We began with an antibody Fv set against a PIN domain-containing protein from Sphingomonas. The structures and the effects on binding were all computed, not measured, and may be mistaken.

Here was the target: MRQVVDASVVLAFLLNEPGGDILVRDEGPFLLSTVTLAEILTKVIERELSADDVTLVLRRLPIQYIDHDRDDARRAADLRPLTIALGRSLGDRICLALAQRFDIPVLTADHAWAQLDIGIDVRLIR

And the starting design, numbered sequentially along each chain: VH: QITLKESGPTLVKPTQTLTLTCTFSGFSLIEGVPMISWIRQPPGKALEWLASISVIDVKRYNPSLKSRLTVTKDTSKNQVVLTMTNMDPVDTATYYCAREYFSVFDYWGQGTLVTVSS VL: DIQMTQSPSSLSTSVGDRVTITCRASQDIGKWLAWYQQKPGKAPKLLIYDASTLHSGVASRFSGSGSGTDFTFTISSLQPEDVATYFCQQYEERPITFGQGTKLEIK

The heavy chain made most of the contacts. In CDR-H1, I30 rested on target V57 and R60, E31 formed a salt bridge with that arginine, and V33 and M35 met target F13 and N16, respectively. In CDR-H2, I56 and V58 covered target L14, L15 and D53, while heavy-chain R60 paired with target E17. F102 of CDR-H3 lay across target F13, N16, G20 and D21, and light-chain W32 and Y91 leaned on target P18.

In the first step, heavy-chain I30F made predicted binding no different. The ring lay against target V57 and R60 just as the isoleucine had, so either hydrophobic side chain apparently served. The starting design remained the current lead.

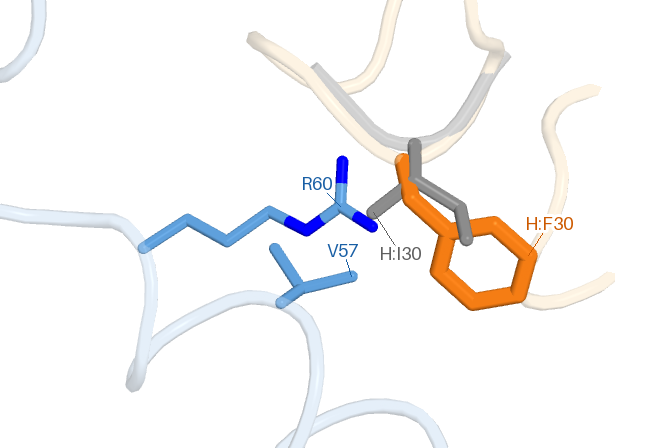
Heavy-chain I30F beside target V57 and R60, with the old side chain in gray, the new one in orange and target residues in blue. Each close-up shows one of several predicted models, with close polar atoms joined by dashes; the text follows the consensus of the predictions, so the two can differ.

It seemed from the prediction that a variant with heavy-chain I56L and R60F plus light-chain E92I bound about as strongly as the current lead. The leucine kept target D53 and traded L14 for V54 and V57. The phenylalanine gave up the arginine's salt bridge to target E17 and hydrogen bond to the L15 backbone, while the light-chain isoleucine only grazed the target. Gains and losses may have cancelled, and we kept none of these changes.

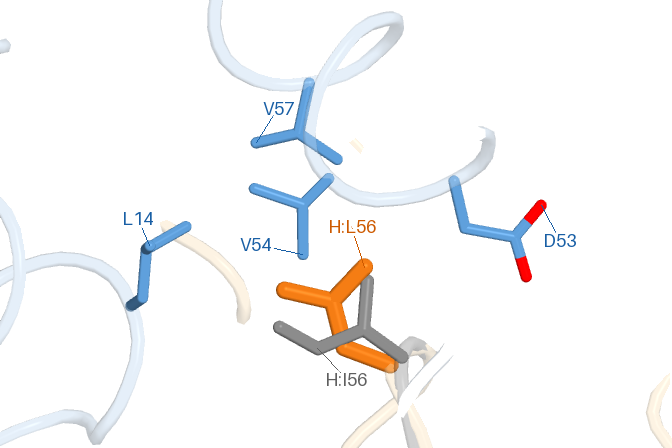
Heavy-chain I56L with target L14, D53, V54 and V57.

Consider heavy-chain E31D. Relative to the current lead, predicted affinity was neither raised nor lowered. The shorter acid still reached target R60, preserving the charge pair, and we stayed with glutamate.

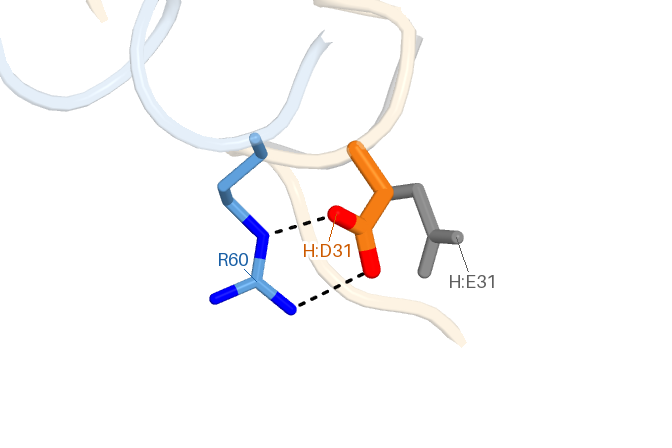
Heavy-chain E31D next to target R60.

Heavy-chain Y101F, in CDR-H3, left computed binding about the same. The tyrosine had only brushed target N16, D21 and V24; without its hydroxyl, the ring settled onto the latter two. Elsewhere the salt bridge to target E17 dropped away. The change was set aside.

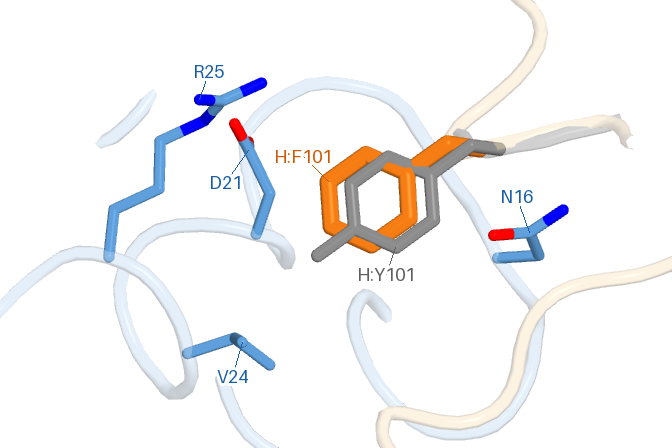
Heavy-chain Y101F among target N16, D21, V24 and R25.

The heavy-chain D57N variant appeared, as modelled, to bind about as well as the current lead. Both acid and amide skimmed target L49, suggesting that charge mattered little at this edge of CDR-H2. We kept the aspartate.

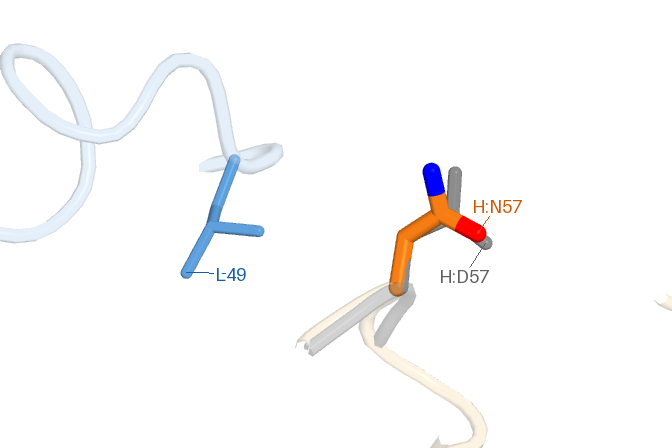
Heavy-chain D57N near target L49.

Now take heavy-chain S103G, in CDR-H3. Predicted affinity was raised. Serine had lightly touched target N16 and P18, and glycine only brushed N16, so the new contacts lay elsewhere. Heavy-chain V33 gained a backbone hydrogen bond to target N16 and contact with V57, and heavy-chain Y101 settled on target D21. Glycine may have let the loops seat more closely, although similar contacts had appeared in earlier steps without benefit. This became the current lead.

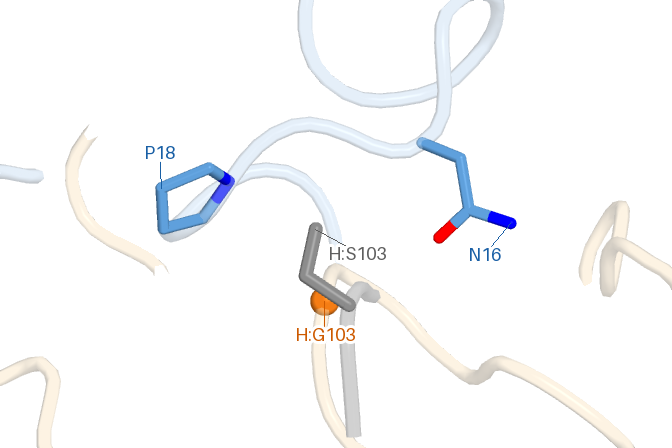
Heavy-chain S103G with target N16 and P18.

Heavy-chain E31D together with light-chain T53S and E92I made no appreciable difference to predicted binding. The salt bridge to target R60 survived, and light-chain position 53 stayed clear of the target. The isoleucine in CDR-L3 pressed on target P18, which glutamate had merely grazed, but the set brought no net gain and was dropped.

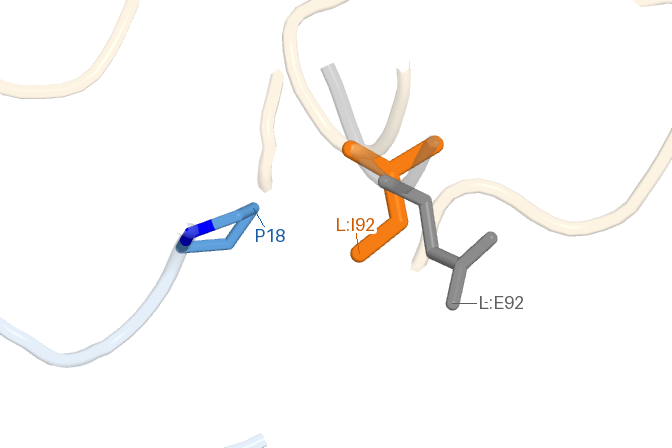
Light-chain E92I beside target P18.

With heavy-chain E31D alone, now on the glycine background, the variant seemed in the model to bind about as strongly as the current lead. Once again either acid paired with target R60, and glutamate stayed.

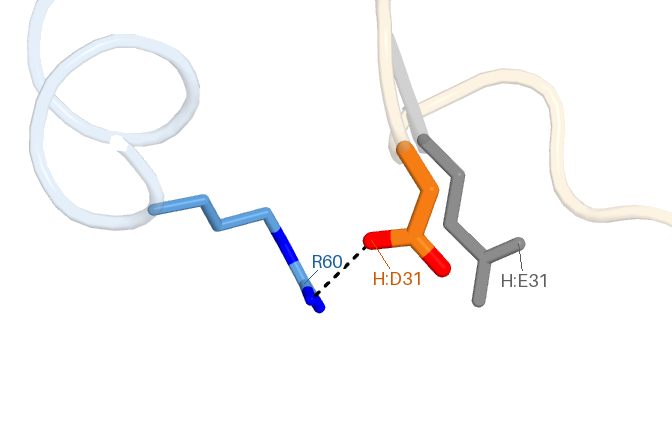
Heavy-chain E31D and target R60.

Consider heavy-chain I30F, R60N and Y101F together. Computed affinity rose above that of the current lead. Heavy-chain F30 touched target V57 as well as R60, and heavy-chain F101 added target V24 to D21. The asparagine lost the arginine's bonds to target L15 and E17 and made no lasting contact. Broader hydrophobic packing might explain the gain, but each phenylalanine had been neutral on the starting design and R60N was never tried alone, so no single change earned the credit. All three were carried forward.

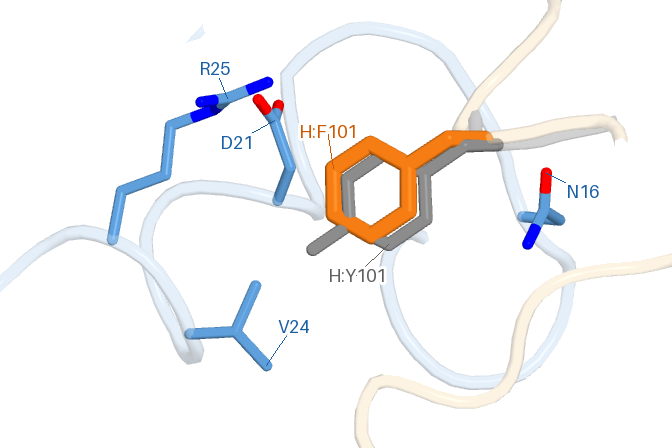
Heavy-chain Y101F with target N16, D21, V24 and R25.

Heavy-chain I56R made predicted binding far weaker. Isoleucine had nestled against target L14 and D53; with arginine, the complex could not be placed reliably, leaving no new contacts to interpret. Presumably a long, charged side chain fitted poorly into this largely hydrophobic patch, despite the nearby acid. We kept the isoleucine.

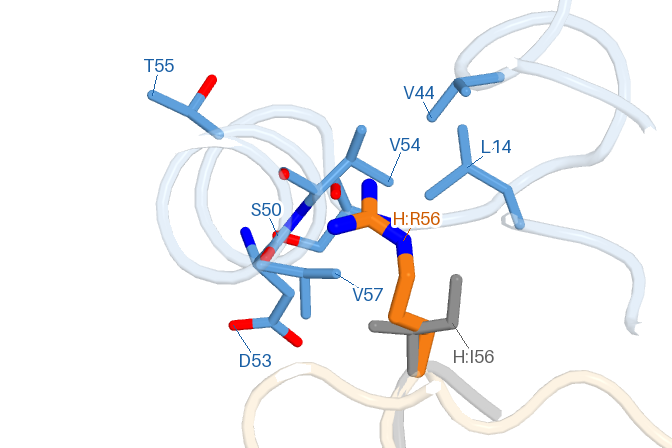
Heavy-chain I56R laid onto the earlier design's pose, among target residues including L14, D53, V54 and V57.

It seemed from the computation that the heavy-chain F102T variant bound less strongly than the current lead. The ring had spanned target F13, N16, E17, G20 and D21. Threonine lost target F13 and G20 and the backbone hydrogen bond to N16, and neighbouring heavy-chain F101 came off target D21 and V24. The large ring probably both covered this surface and supported its neighbour, and it stayed.

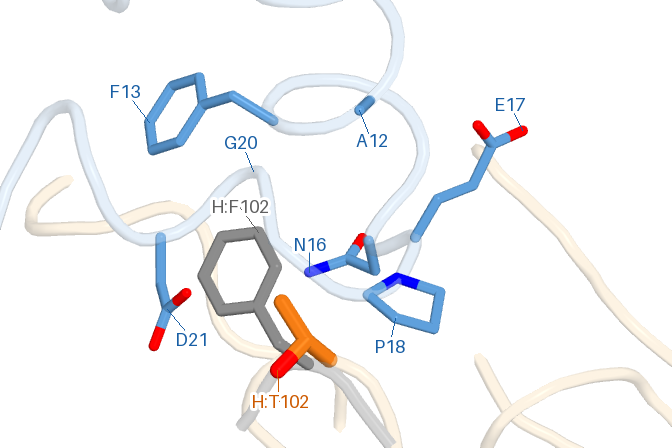
Heavy-chain F102T with target residues including F13, N16, E17, G20 and D21.

Take light-chain Y49L, a framework change. Modelled affinity was lowered. Tyrosine had just reached target R25, whereas leucine made no stable contact. So faint a touch hardly explained the loss, though the longer, hydroxyl-tipped ring may have been a better partner for arginine. Tyrosine was retained.

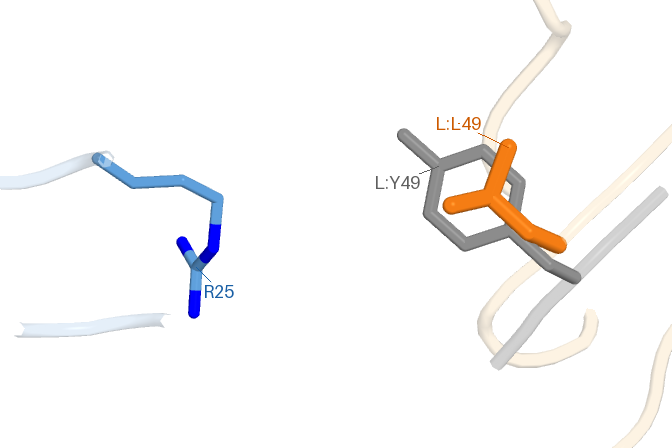
Light-chain Y49L near target R25.

Heavy-chain V33N made predicted binding stronger. Asparagine kept valine's contacts with target F13 and V57 and its backbone hydrogen bond to N16, and added hydrogen bonds to the backbone of target F13 and L14. Its amide plausibly satisfied carbonyls exposed at the end of that helix. Light-chain Y49 also gained a hydrogen bond to target R25, while heavy-chain F30 shifted from target R60 to L56 and heavy-chain F102 lost its backbone bond to target N16. This became the current lead.

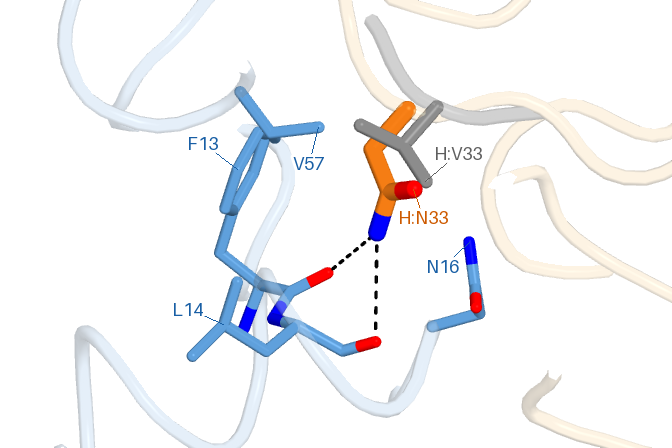
Heavy-chain V33N with target F13, L14, N16 and V57.

The variant with heavy-chain G32Y, I56F and F101N appeared, by prediction, to bind far less strongly than the current lead. Tyrosine rested on target V24, which glycine had only brushed, and phenylalanine added target V57 to the isoleucine's contacts. But asparagine surrendered the ring's hold on target D21, V24 and R25, and light-chain Y49 lost that arginine too. That loss, or crowding by the two new rings, could have been responsible; the step did not separate them, and we kept none of it.

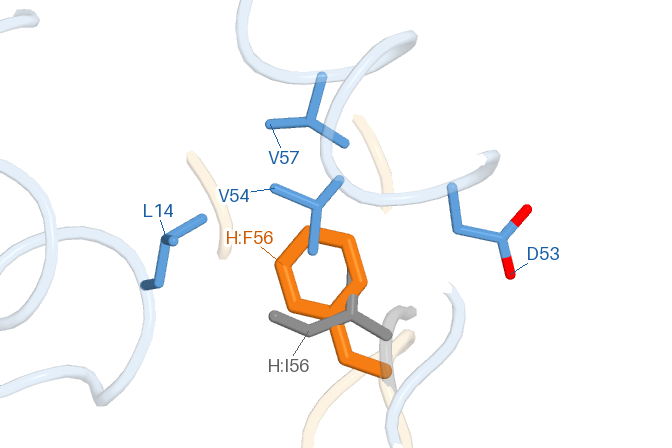
Heavy-chain I56F against target L14, D53, V54 and V57.

The best design overall carried heavy-chain I30F, V33N, R60N, Y101F and S103G. It was predicted to bind far better than the start, with a confidently modelled interface.

Its sequence was: VH: QITLKESGPTLVKPTQTLTLTCTFSGFSLFEGNPMISWIRQPPGKALEWLASISVIDVKNYNPSLKSRLTVTKDTSKNQVVLTMTNMDPVDTATYYCAREFFGVFDYWGQGTLVTVSS VL: DIQMTQSPSSLSTSVGDRVTITCRASQDIGKWLAWYQQKPGKAPKLLIYDASTLHSGVASRFSGSGSGTDFTFTISSLQPEDVATYFCQQYEERPITFGQGTKLEIK

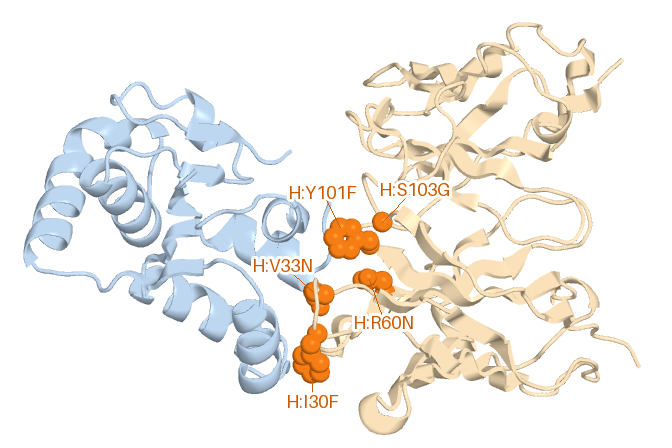
The whole final complex, with the target in pale blue, the binder in pale orange and side chains that differ from the start as orange spheres.

So what did this target want? The predictions favored an amide at heavy-chain 33 to bond with the backbone of target F13 and L14, and a CDR-H3 with phenylalanines at 101 and 102, covering target residues from F13 to R25, followed by glycine at 103. They favored a medium-sized hydrophobic side chain at heavy-chain 56, against target L14 and V54, and tyrosine at light-chain 49, beside target R25. Heavy-chain M35 and V58 and light-chain W32 also carried contacts but were never varied.

There was latitude elsewhere: heavy-chain 30 accepted isoleucine or phenylalanine, heavy-chain 31 took either acid opposite target R60, and the salt bridge to target E17 appeared dispensable. The things to avoid, by these predictions, were arginine at heavy-chain 56, threonine at heavy-chain 102, leucine at light-chain 49, and adding bulk at heavy-chain 32 and 56 while removing the ring at 101.